Biochemist: This site on a VOC domain-containing protein mixes charged and aromatic side chains across strands, loops and a tail. How does a minibinder cover the greasy patches without stranding charges away from water?

The target: MSRVQLALNVADLEGSVAFYAKLFGTEPAKRRPGYANFAITEPPLKLVLIEGEPGQDTRLDHLGVEVTTTDQVTAATERLREAGLATFEENDTSCCYALQDKVWVHGPGREPWEVYVVKAEADALGKGPAPAEGCCAEDQPTRKW

The starting binder: VRTVTIRLRDYDGNEYVYELELPDEEAERLDPNDPDSIARMSELLMAALRAAGASSAEIANARRLFNRRYYR

The two are predicted to dock like this:
Amino acid sequence: MSRVQLALNVADLEGSVAFYAKLFGTEPAKRRPGYANFAITEPPLKLVLIEGEPGQDTRLDHLGVEVTTTDQVTAATERLREAGLATFEENDTSCCYALQDKVWVHGPGREPWEVYVVKAEADALGKGPAPAEGCCAEDQPTRKW
Amino acid sequence: VRTVTIRLRDYDGNEYVYELELPDEEAERLDPNDPDSIARMSELLMAALRAAGASSAEIANARRLFNRRYYR
């Protein structure tokens, strides 16, 4: 099941969390410093609140579609490119890191859209296919941030 | 001590590069796919920015971009 993501940049994170918990009748699914999200079932909605500049009105941070598999991200990337849209990847294309977990496109008003999968969910179901041998030469076992 | 590099991008494609010096054991332990590690790295990044004299606007921007990239 996929759901639409609405990500808002908000000046007052705690006040926004309180308001949206009431509006949708559910508590946040995740909370981190400067971040909260709601996993809303009806309508299917991932509401994301990202704390931004103090004193600013709430504004759009980005939009998205949350999918459940990396194959769905790959299929979306192919469809978007076939439709003539430029796609962007936030992380590098190193095949040693299962990197097809999101794809970005920008609307004509520069509104960012991502199609993404939550990587922790995919990891809980098992790793995806290993990269092909020799795809990435690892000289140092250093985790990339 | 080793250097950990964090690269964040904004909507206009501007890249912000942050280099953090961490004890070797901590750098080995922190995993960008682990929620506790992500929270710790966020704290380390914000602390480094404050120590460098970054403005509150710069710190808020870095936190926003970090949260956008790493939290789902």
């Amino acid at each position: 099941m996929s759901r639409v993501q609405l990500a808002l940049n908000v000046a007052d994170l705690e006040g926004s969390v309180a308001f949206y918990a009431k509006l949708f009748g559910t508590e946040p699914a995740k909370r981190r410093p400067g971040y909260a999200n709601f996993a809303i079932t009806e309508p299917p909605l991932k509401l994301v609140l990202i704390e931004g500049e103090p004193g600013q009105d709430t504004r759009l941070d980005h939009l998205g579609v949350e999918v459940t598999t990396t194959d769905q991200v790959t299929a979306a990337t192919e469809r978007l490119r076939e439709a003539g849209l430029a796609t962007f990847e936030e992380n590098d294309t190193s095949c040693c890191y299962a990197l097809q977990d999101k794809v970005w496109v920008h609307g004509p008003g520069r509104e960012p859209w991502e199609v993404y999968v939550v990587k922790a969910e995919a990891d809980a179901l098992g790793k995806g296919p290993a990269p092909a041998e020799g795809c990435c030469a690892e000289d140092q076992p250093t985790r990339k941030w | 001590v080793r250097t950990v590099t964090i690269r964040l991008r904004d909507y206009d494609g501007n890249e912000y590069v942050y280099e953090l010096e961490l004890p070797d054991e901590e750098a080995e332990r922190l995993d960008p796919n682990d929620p506790d590690s992500i929270a710790r790295m966020s704290e380390l990044l914000m602390a480094a920015l404050r120590a460098a004299g970054a403005s509150s606007a710069e710190i808020a921007n870095a936190r926003r971009l970090f949260n956008r990239r790493y939290y789902r």

Structural biologist: We can weigh that round by round, against the running best. Every structure and binding outcome here is computed by a prediction model, not measured.

Biochemist: Suppose the binder acquires Tyr11Asp + Ile59Pro + Asn67Tyr. Tyr11 meets target Asp61, His62 and Pro112, Asn67 hydrogen-bonds to the target's Pro33–Gly34 backbone, and Ile59 has no steady partner. Which way does predicted binding move?

Structural biologist: Downward, most likely, and the model cannot place the binder reliably. An acid beside target Asp61 or a proline within a helix could each be responsible.

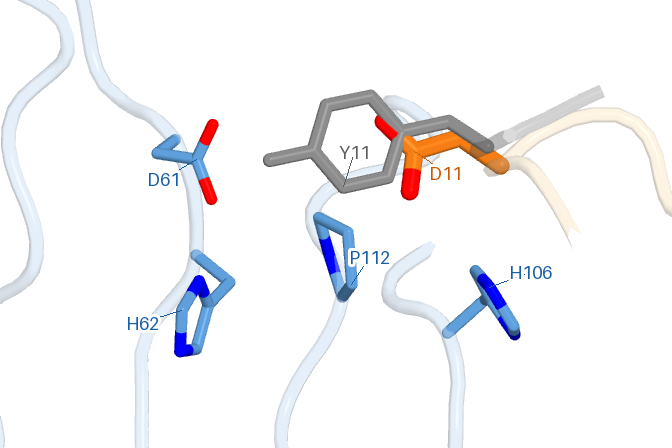
Tyr11Asp near target Asp61, His62 and Pro112, with the old side chain gray, the new one orange and target residues blue. Only one of the repeated predictions is pictured each time, with dashes for its possible hydrogen bonds; the text goes by what most predictions agree on, which may be fewer bonds.

Biochemist: Tell me plainly whether Asp12Phe + Glu28Asp + Ala39Asp helps or harms. Loop residue Asp12 pairs with target Arg110, Glu28 grazes target Arg143, and Ala39 has no lasting contact.

Structural biologist: It helps, by prediction, and becomes the running best. Phe12 lies against target His106 and Arg110, while Asp39 forms a salt bridge with target Arg32. Either could contribute; Asp28 makes no steady contact.

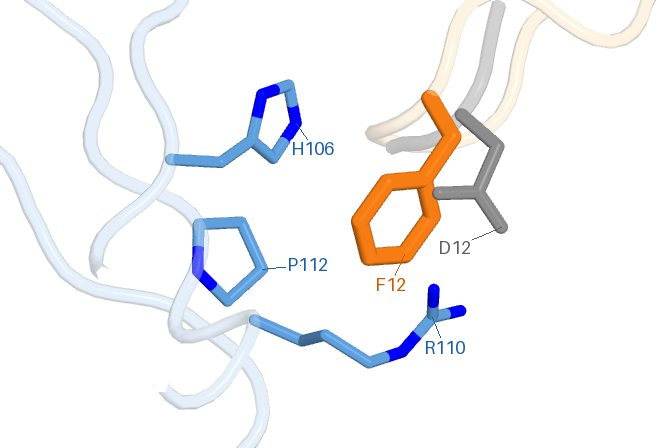
Asp12Phe with target His106, Arg110 and Pro112.

Biochemist: True or false: Arg7Met + Pro32Glu + Arg69Gln weakens predicted binding. Pro32 rests on the target's tail, Arg143 through Trp145, which Arg7 and Arg69 only brush.

Structural biologist: True, by a large margin, and no reliable pose emerges. Losing proline's rigid ring may unsettle that loop, but the edits cannot be separated.

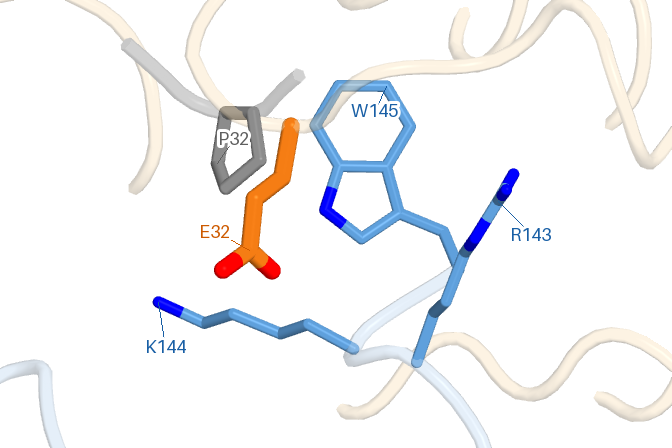
Pro32Glu beside target Arg143, Lys144 and Trp145.

Biochemist: What would you anticipate from Thr5Glu? That first-strand threonine only skims target Trp145.

Structural biologist: A predicted improvement, which we keep. Glu5 also only skims it, so its own contacts explain little. Elsewhere, the binder's third helix gains contacts with target Gly34, Gly52 and Glu53.

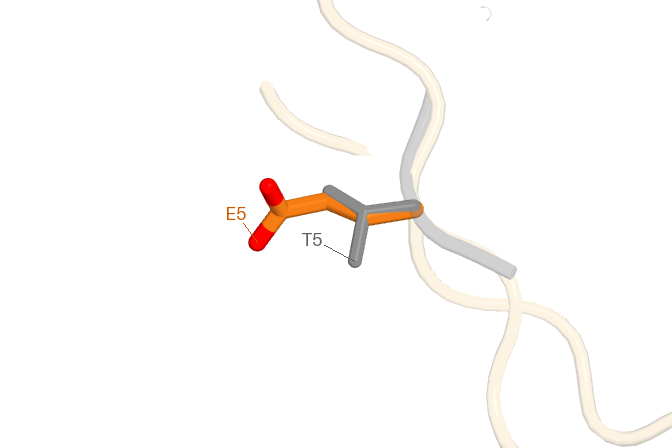
Thr5Glu, with no target residue close enough to draw.

Biochemist: If the running best acquires Tyr11Arg, where does binding go? The tyrosine now touches target Asp61, His62, Trp104, His106 and Pro112.

Structural biologist: Upward, the model suggests, so Arg11 is carried forward. It keeps those neighbors and adds a salt bridge to target Asp61, plausibly the source of the gain.

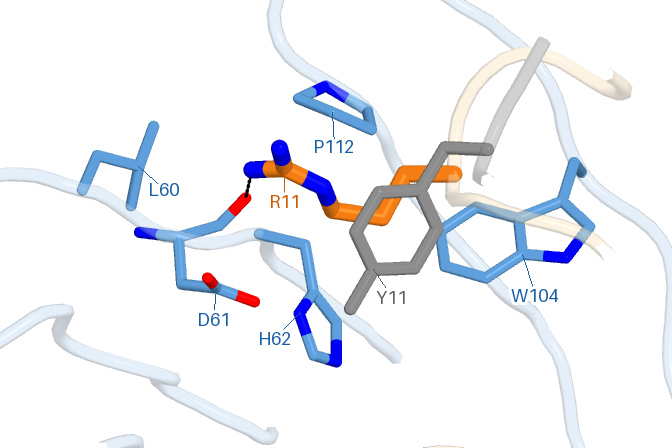
Tyr11Arg among target Asp61, His62, Trp104 and Pro112.

Biochemist: Does Arg72Gln help or harm? The binder's terminal arginine pairs with target Glu114 and leans on Tyr116, but sits near the positive Lys102.

Structural biologist: It harms predicted binding. Gln72 hydrogen-bonds to target Gln5, Lys102 and Glu114, yet in this design those bonds apparently cannot replace the salt bridge.

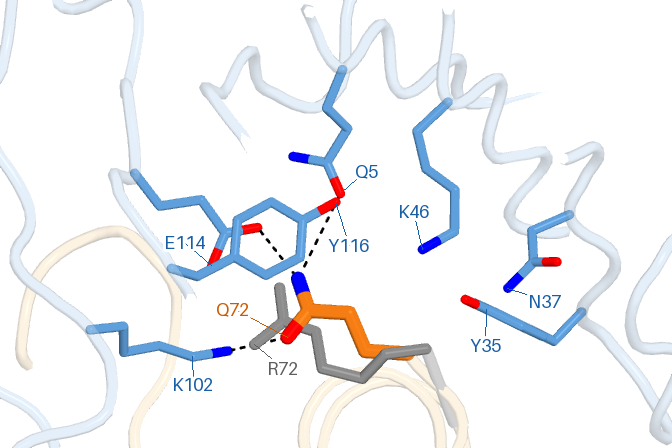
Arg72Gln with target Gln5, Lys102, Glu114 and Tyr116.

Biochemist: True or false: Arg11Pro, replacing the arginine paired with target Asp61, binds less tightly.

Structural biologist: True, far less tightly in the prediction. Pro11 retains target Trp104, Pro112 and the backbone hydrogen bond to His106, but loses Asp61 and His62. In this setting, nothing seems to compensate.

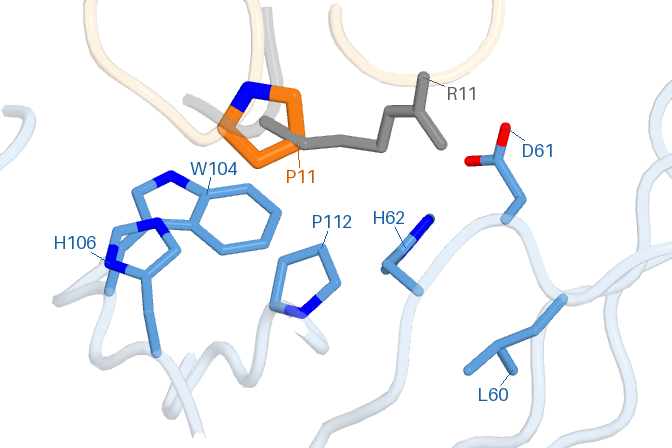
Arg11Pro near target Asp61, His62, Trp104 and Pro112.

Biochemist: What do you expect from Val4Ala + Leu30Ile + Asn67Asp? Val4 and Leu30 both contact target Arg143 and Trp145, while Asn67 touches target Pro33 and Tyr35.

Structural biologist: A steep predicted decline, with no trustworthy pose. The grip on the tail may loosen, or aspartate may miss asparagine's hydrogen-bond donor.

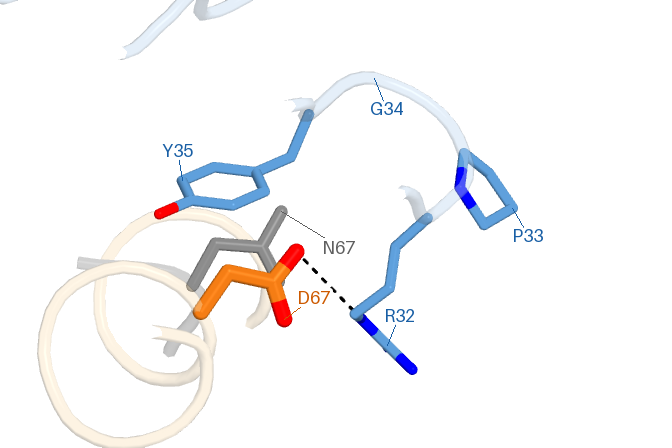
Asn67Asp beside target Pro33, Gly34 and Tyr35.

Biochemist: Imagine Arg2Ala, removing a first-strand side chain that hydrogen-bonds to the backbone of target Gln140. Which direction?

Structural biologist: Downward, most likely. Ala2 touches target Arg143 instead, and the binder's backbone bonds from Ala27 and Leu30 to that residue disappear. Arg2 may have been helping position the tail.

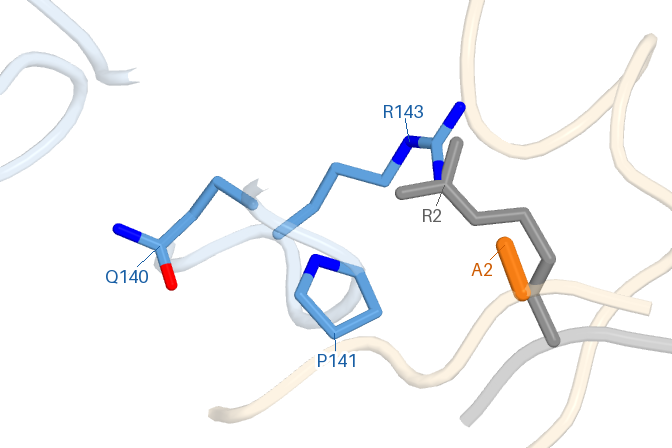
Arg2Ala near target Gln140, Pro141 and Arg143.

Biochemist: Plainly, does Thr3Ile + Arg11Pro + Asn67Ala help or harm? Thr3 holds target Thr142 and Arg143, Arg11 pairs with target Asp61, and Asn67 meets target Pro33 and Tyr35.

Structural biologist: It is predicted to help, and becomes the running best. The pose shifts: Ala67 settles against target Ile50, Ile3 loses steady contact, and the binder's Ile6 and Arg7 engage target Trp145. Pro11 touches the same residues as when it fared badly alone, so its value evidently depends on the accompanying edits, perhaps through that shift.

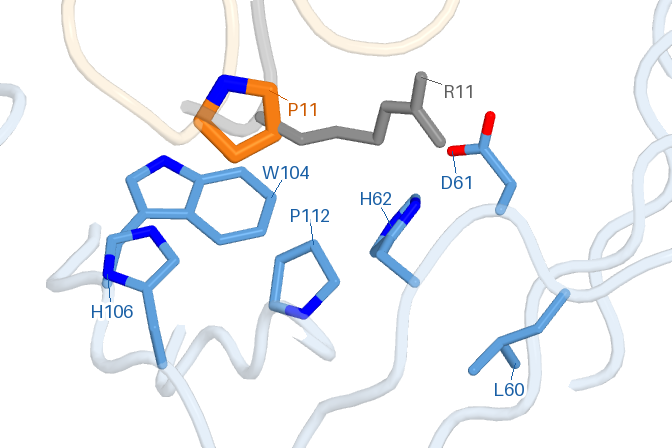
Arg11Pro with target Trp104, His106 and Pro112.

Biochemist: True or false: Arg9Phe + Asp24Glu + Arg72Gln binds less tightly. Arg9 grazes target Glu90, Asp24 has no steady partner, and Arg72 still pairs with target Glu114.

Structural biologist: False; predicted binding is roughly equal, and we keep none of them. Phe9 reaches target Phe88, Glu24 stays unengaged, and Gln72 loses the salt bridge. Either something offsets that loss or it matters less in this pose.

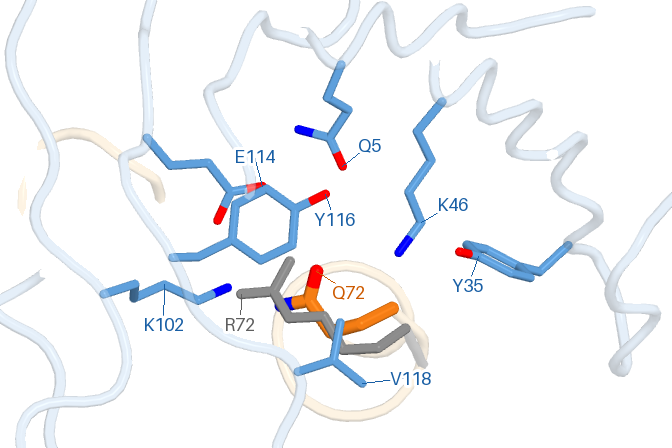
Arg72Gln near target Lys102, Glu114, Tyr116 and Val118.

Biochemist: And your expectation for Arg9Phe + Glu19Arg + Glu43Arg? Arg9 is still near target Glu90, Glu19 lacks a partner, and Glu43 rests against target Pro33.

Structural biologist: Essentially no predicted change, so the running best stands. Phe9 again finds target Phe88, Arg19 finds nothing steady, and Arg43 keeps the Pro33 contact. An added aromatic contact brings no evident gain here.

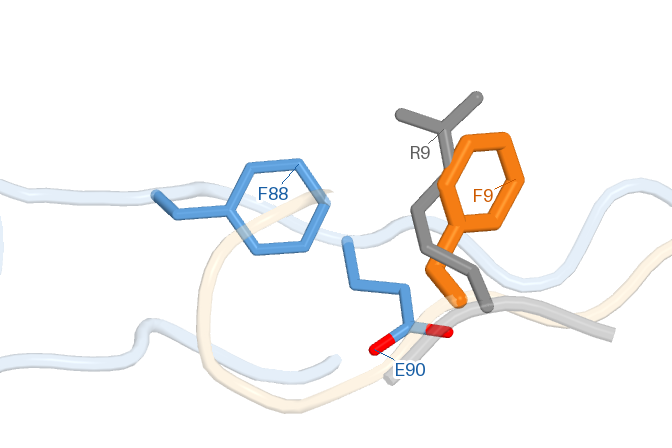
Arg9Phe beside target Phe88 and Glu90.

Biochemist: Say the running best acquires Glu5Ile + Phe66Ile + Tyr70Ile. Tyr70 lies against target Trp145, which the other two merely brush. Where does binding head?

Structural biologist: Sharply downward, in the prediction. None of the isoleucines holds that tryptophan, and the binder's Arg7 and Ser37 lose it too. The aromatic rings may help shape its seat, though Glu5 changes as well.

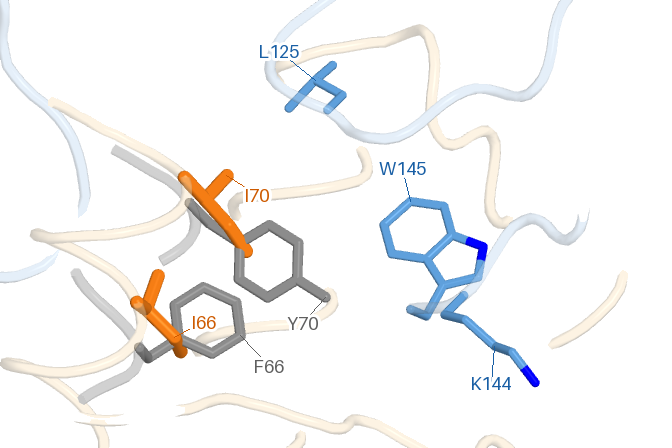
Tyr70Ile and Phe66Ile with target Leu125, Lys144 and Trp145.

Biochemist: Does Asp24Glu alone help or harm? That first-helix residue has no stable target contact.

Structural biologist: Neither, really, by prediction, so Asp24 stays. Glutamate keeps the charge and is equally uninvolved.

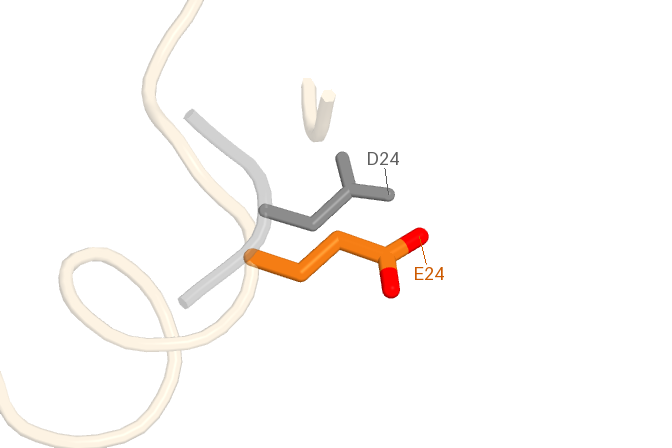
Asp24Glu, with no target residue near enough to show.

Biochemist: True or false: Glu5Asn + Leu30Lys + Tyr71Phe weakens binding. Glu5 and Leu30 lightly touch the target's tail, and Tyr71 lies on target Arg32 and Tyr35.

Structural biologist: True, it is modelled as weaker. Phe71 keeps those partners and adds target Pro33, but Asn5 and Lys30 make no steady contact, and several binder residues release Trp145. I suspect that disturbance, without knowing which edit causes it.

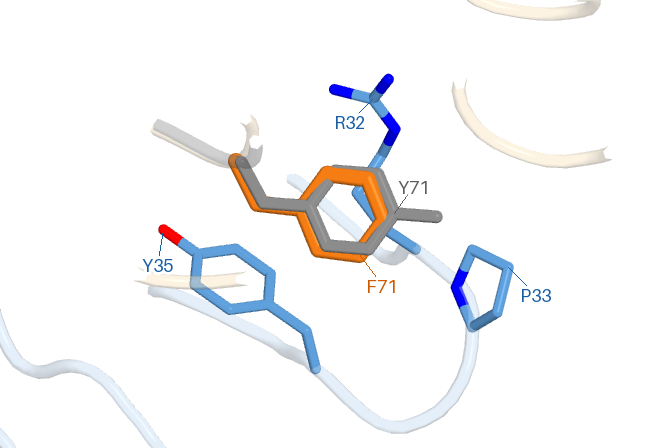
Tyr71Phe with target Arg32, Pro33 and Tyr35.

Biochemist: What would Glu43Arg do alone, where the second helix meets target Pro33?

Structural biologist: Essentially nothing to predicted binding, so Glu43 remains. Arginine touches the same proline, suggesting that this contact is indifferent to charge.

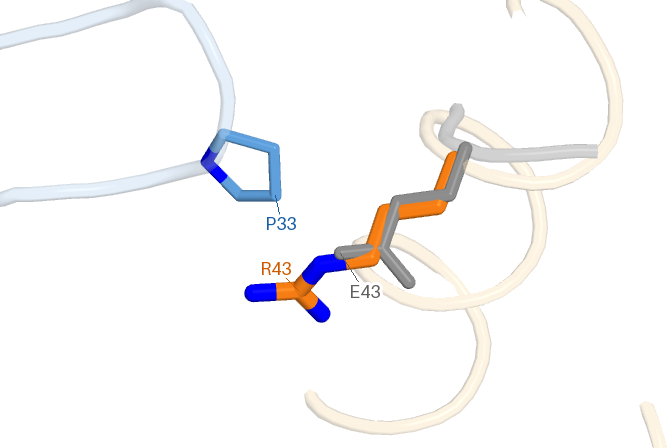
Glu43Arg beside target Pro33.

Biochemist: Suppose we take Pro11Phe, where proline sits against target Trp104 and Pro112. Which way now?

Structural biologist: Downward, most likely. Phe11 adds target His62, but the binder's Arg68 loses that histidine and Phe12 loses target Pro112. In this pose, the larger ring may displace its neighbors.

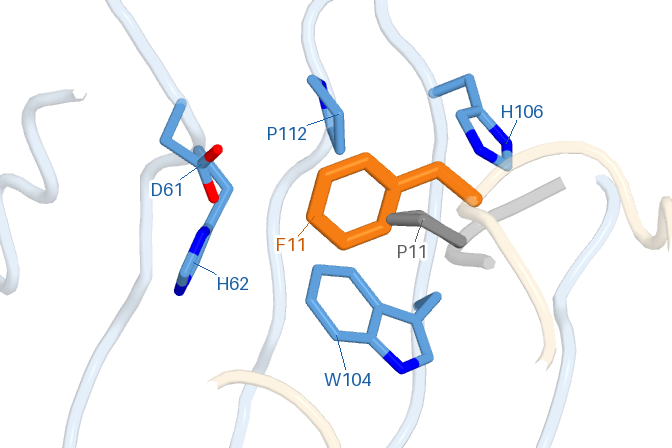
Pro11Phe among target His62, Trp104, His106 and Pro112.

Biochemist: Does Leu30Ile + Ser42Ala + Arg64Ile help or harm? Leu30 grazes the target's tail and Ser42 its Pro33, while Arg64 touches target Asn9 and pairs with Asp61, close to Arg59.

Structural biologist: It harms, by prediction. Ile30 contacts target Trp145, Ala42 has no steady partner, and Ile64 meets target Asn9 and Ile50. Losing the Asp61 salt bridge is a plausible cost, but it is not isolated.

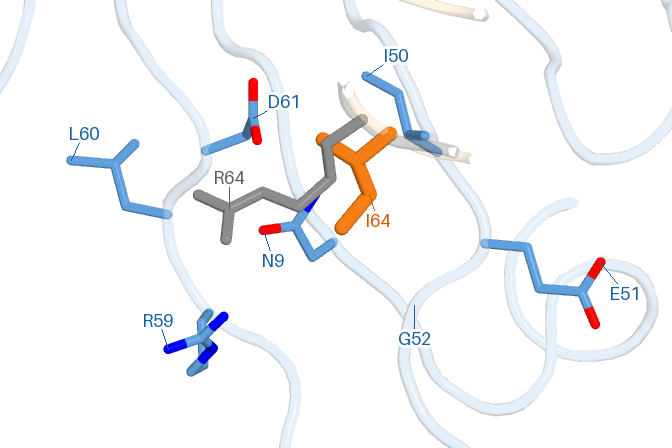
Arg64Ile near target Asn9, Ile50, Arg59 and Asp61.

Biochemist: Which design comes out best overall?

Structural biologist: The one combining Thr3Ile + Thr5Glu + Tyr11Pro + Asp12Phe + Glu28Asp + Ala39Asp + Asn67Ala. It is predicted to bind far better than the start, with a confidently modelled interface.

Its sequence: VRIVEIRLRDPFGNEYVYELELPDEEADRLDPNDPDSIDRMSELLMAALRAAGASSAEIANARRLFARRYYR

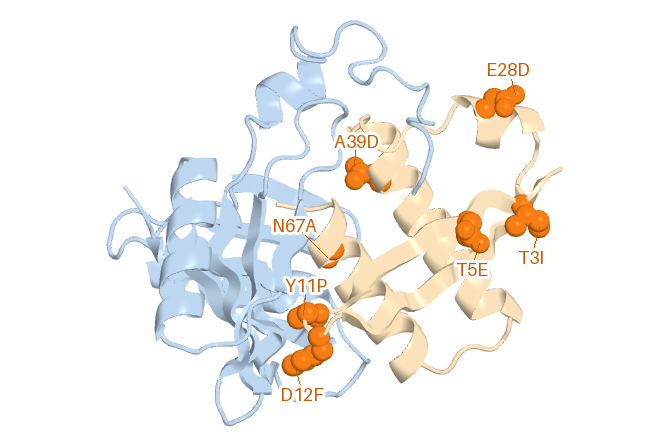
The final complex, with the target pale blue, the binder pale orange and side chains that differ from the start as orange spheres.

Biochemist: So what does this target want?

Structural biologist: The predictions favor a largely nonpolar seat for target Trp145, formed by the binder's Ile6, Pro32, Ser37, Ile38, Met41 and Tyr70, with a backbone bond from Arg7. They favor aromatic rings at binder positions 12 and 71, against target His106 and Arg110, and target Arg32 and Tyr35, respectively. Position 11 depends on context: arginine suits the earlier pose, while proline suits the shifted one, alongside a small Ala67 against target Ile50.

The favored design also matches charges: its Asp39 meets target Arg32, Arg63 meets Glu51, Arg64 and Arg68 meet Asp61, and Arg72 meets Glu114. Many of these contacts are never varied singly, so their individual worth is uncertain. Binder positions 24 and 43 tolerate the swaps tried. The predictions discourage disturbing the tryptophan's seat, putting phenylalanine at 11 in the shifted pose, and giving up a salt bridge without something to compensate.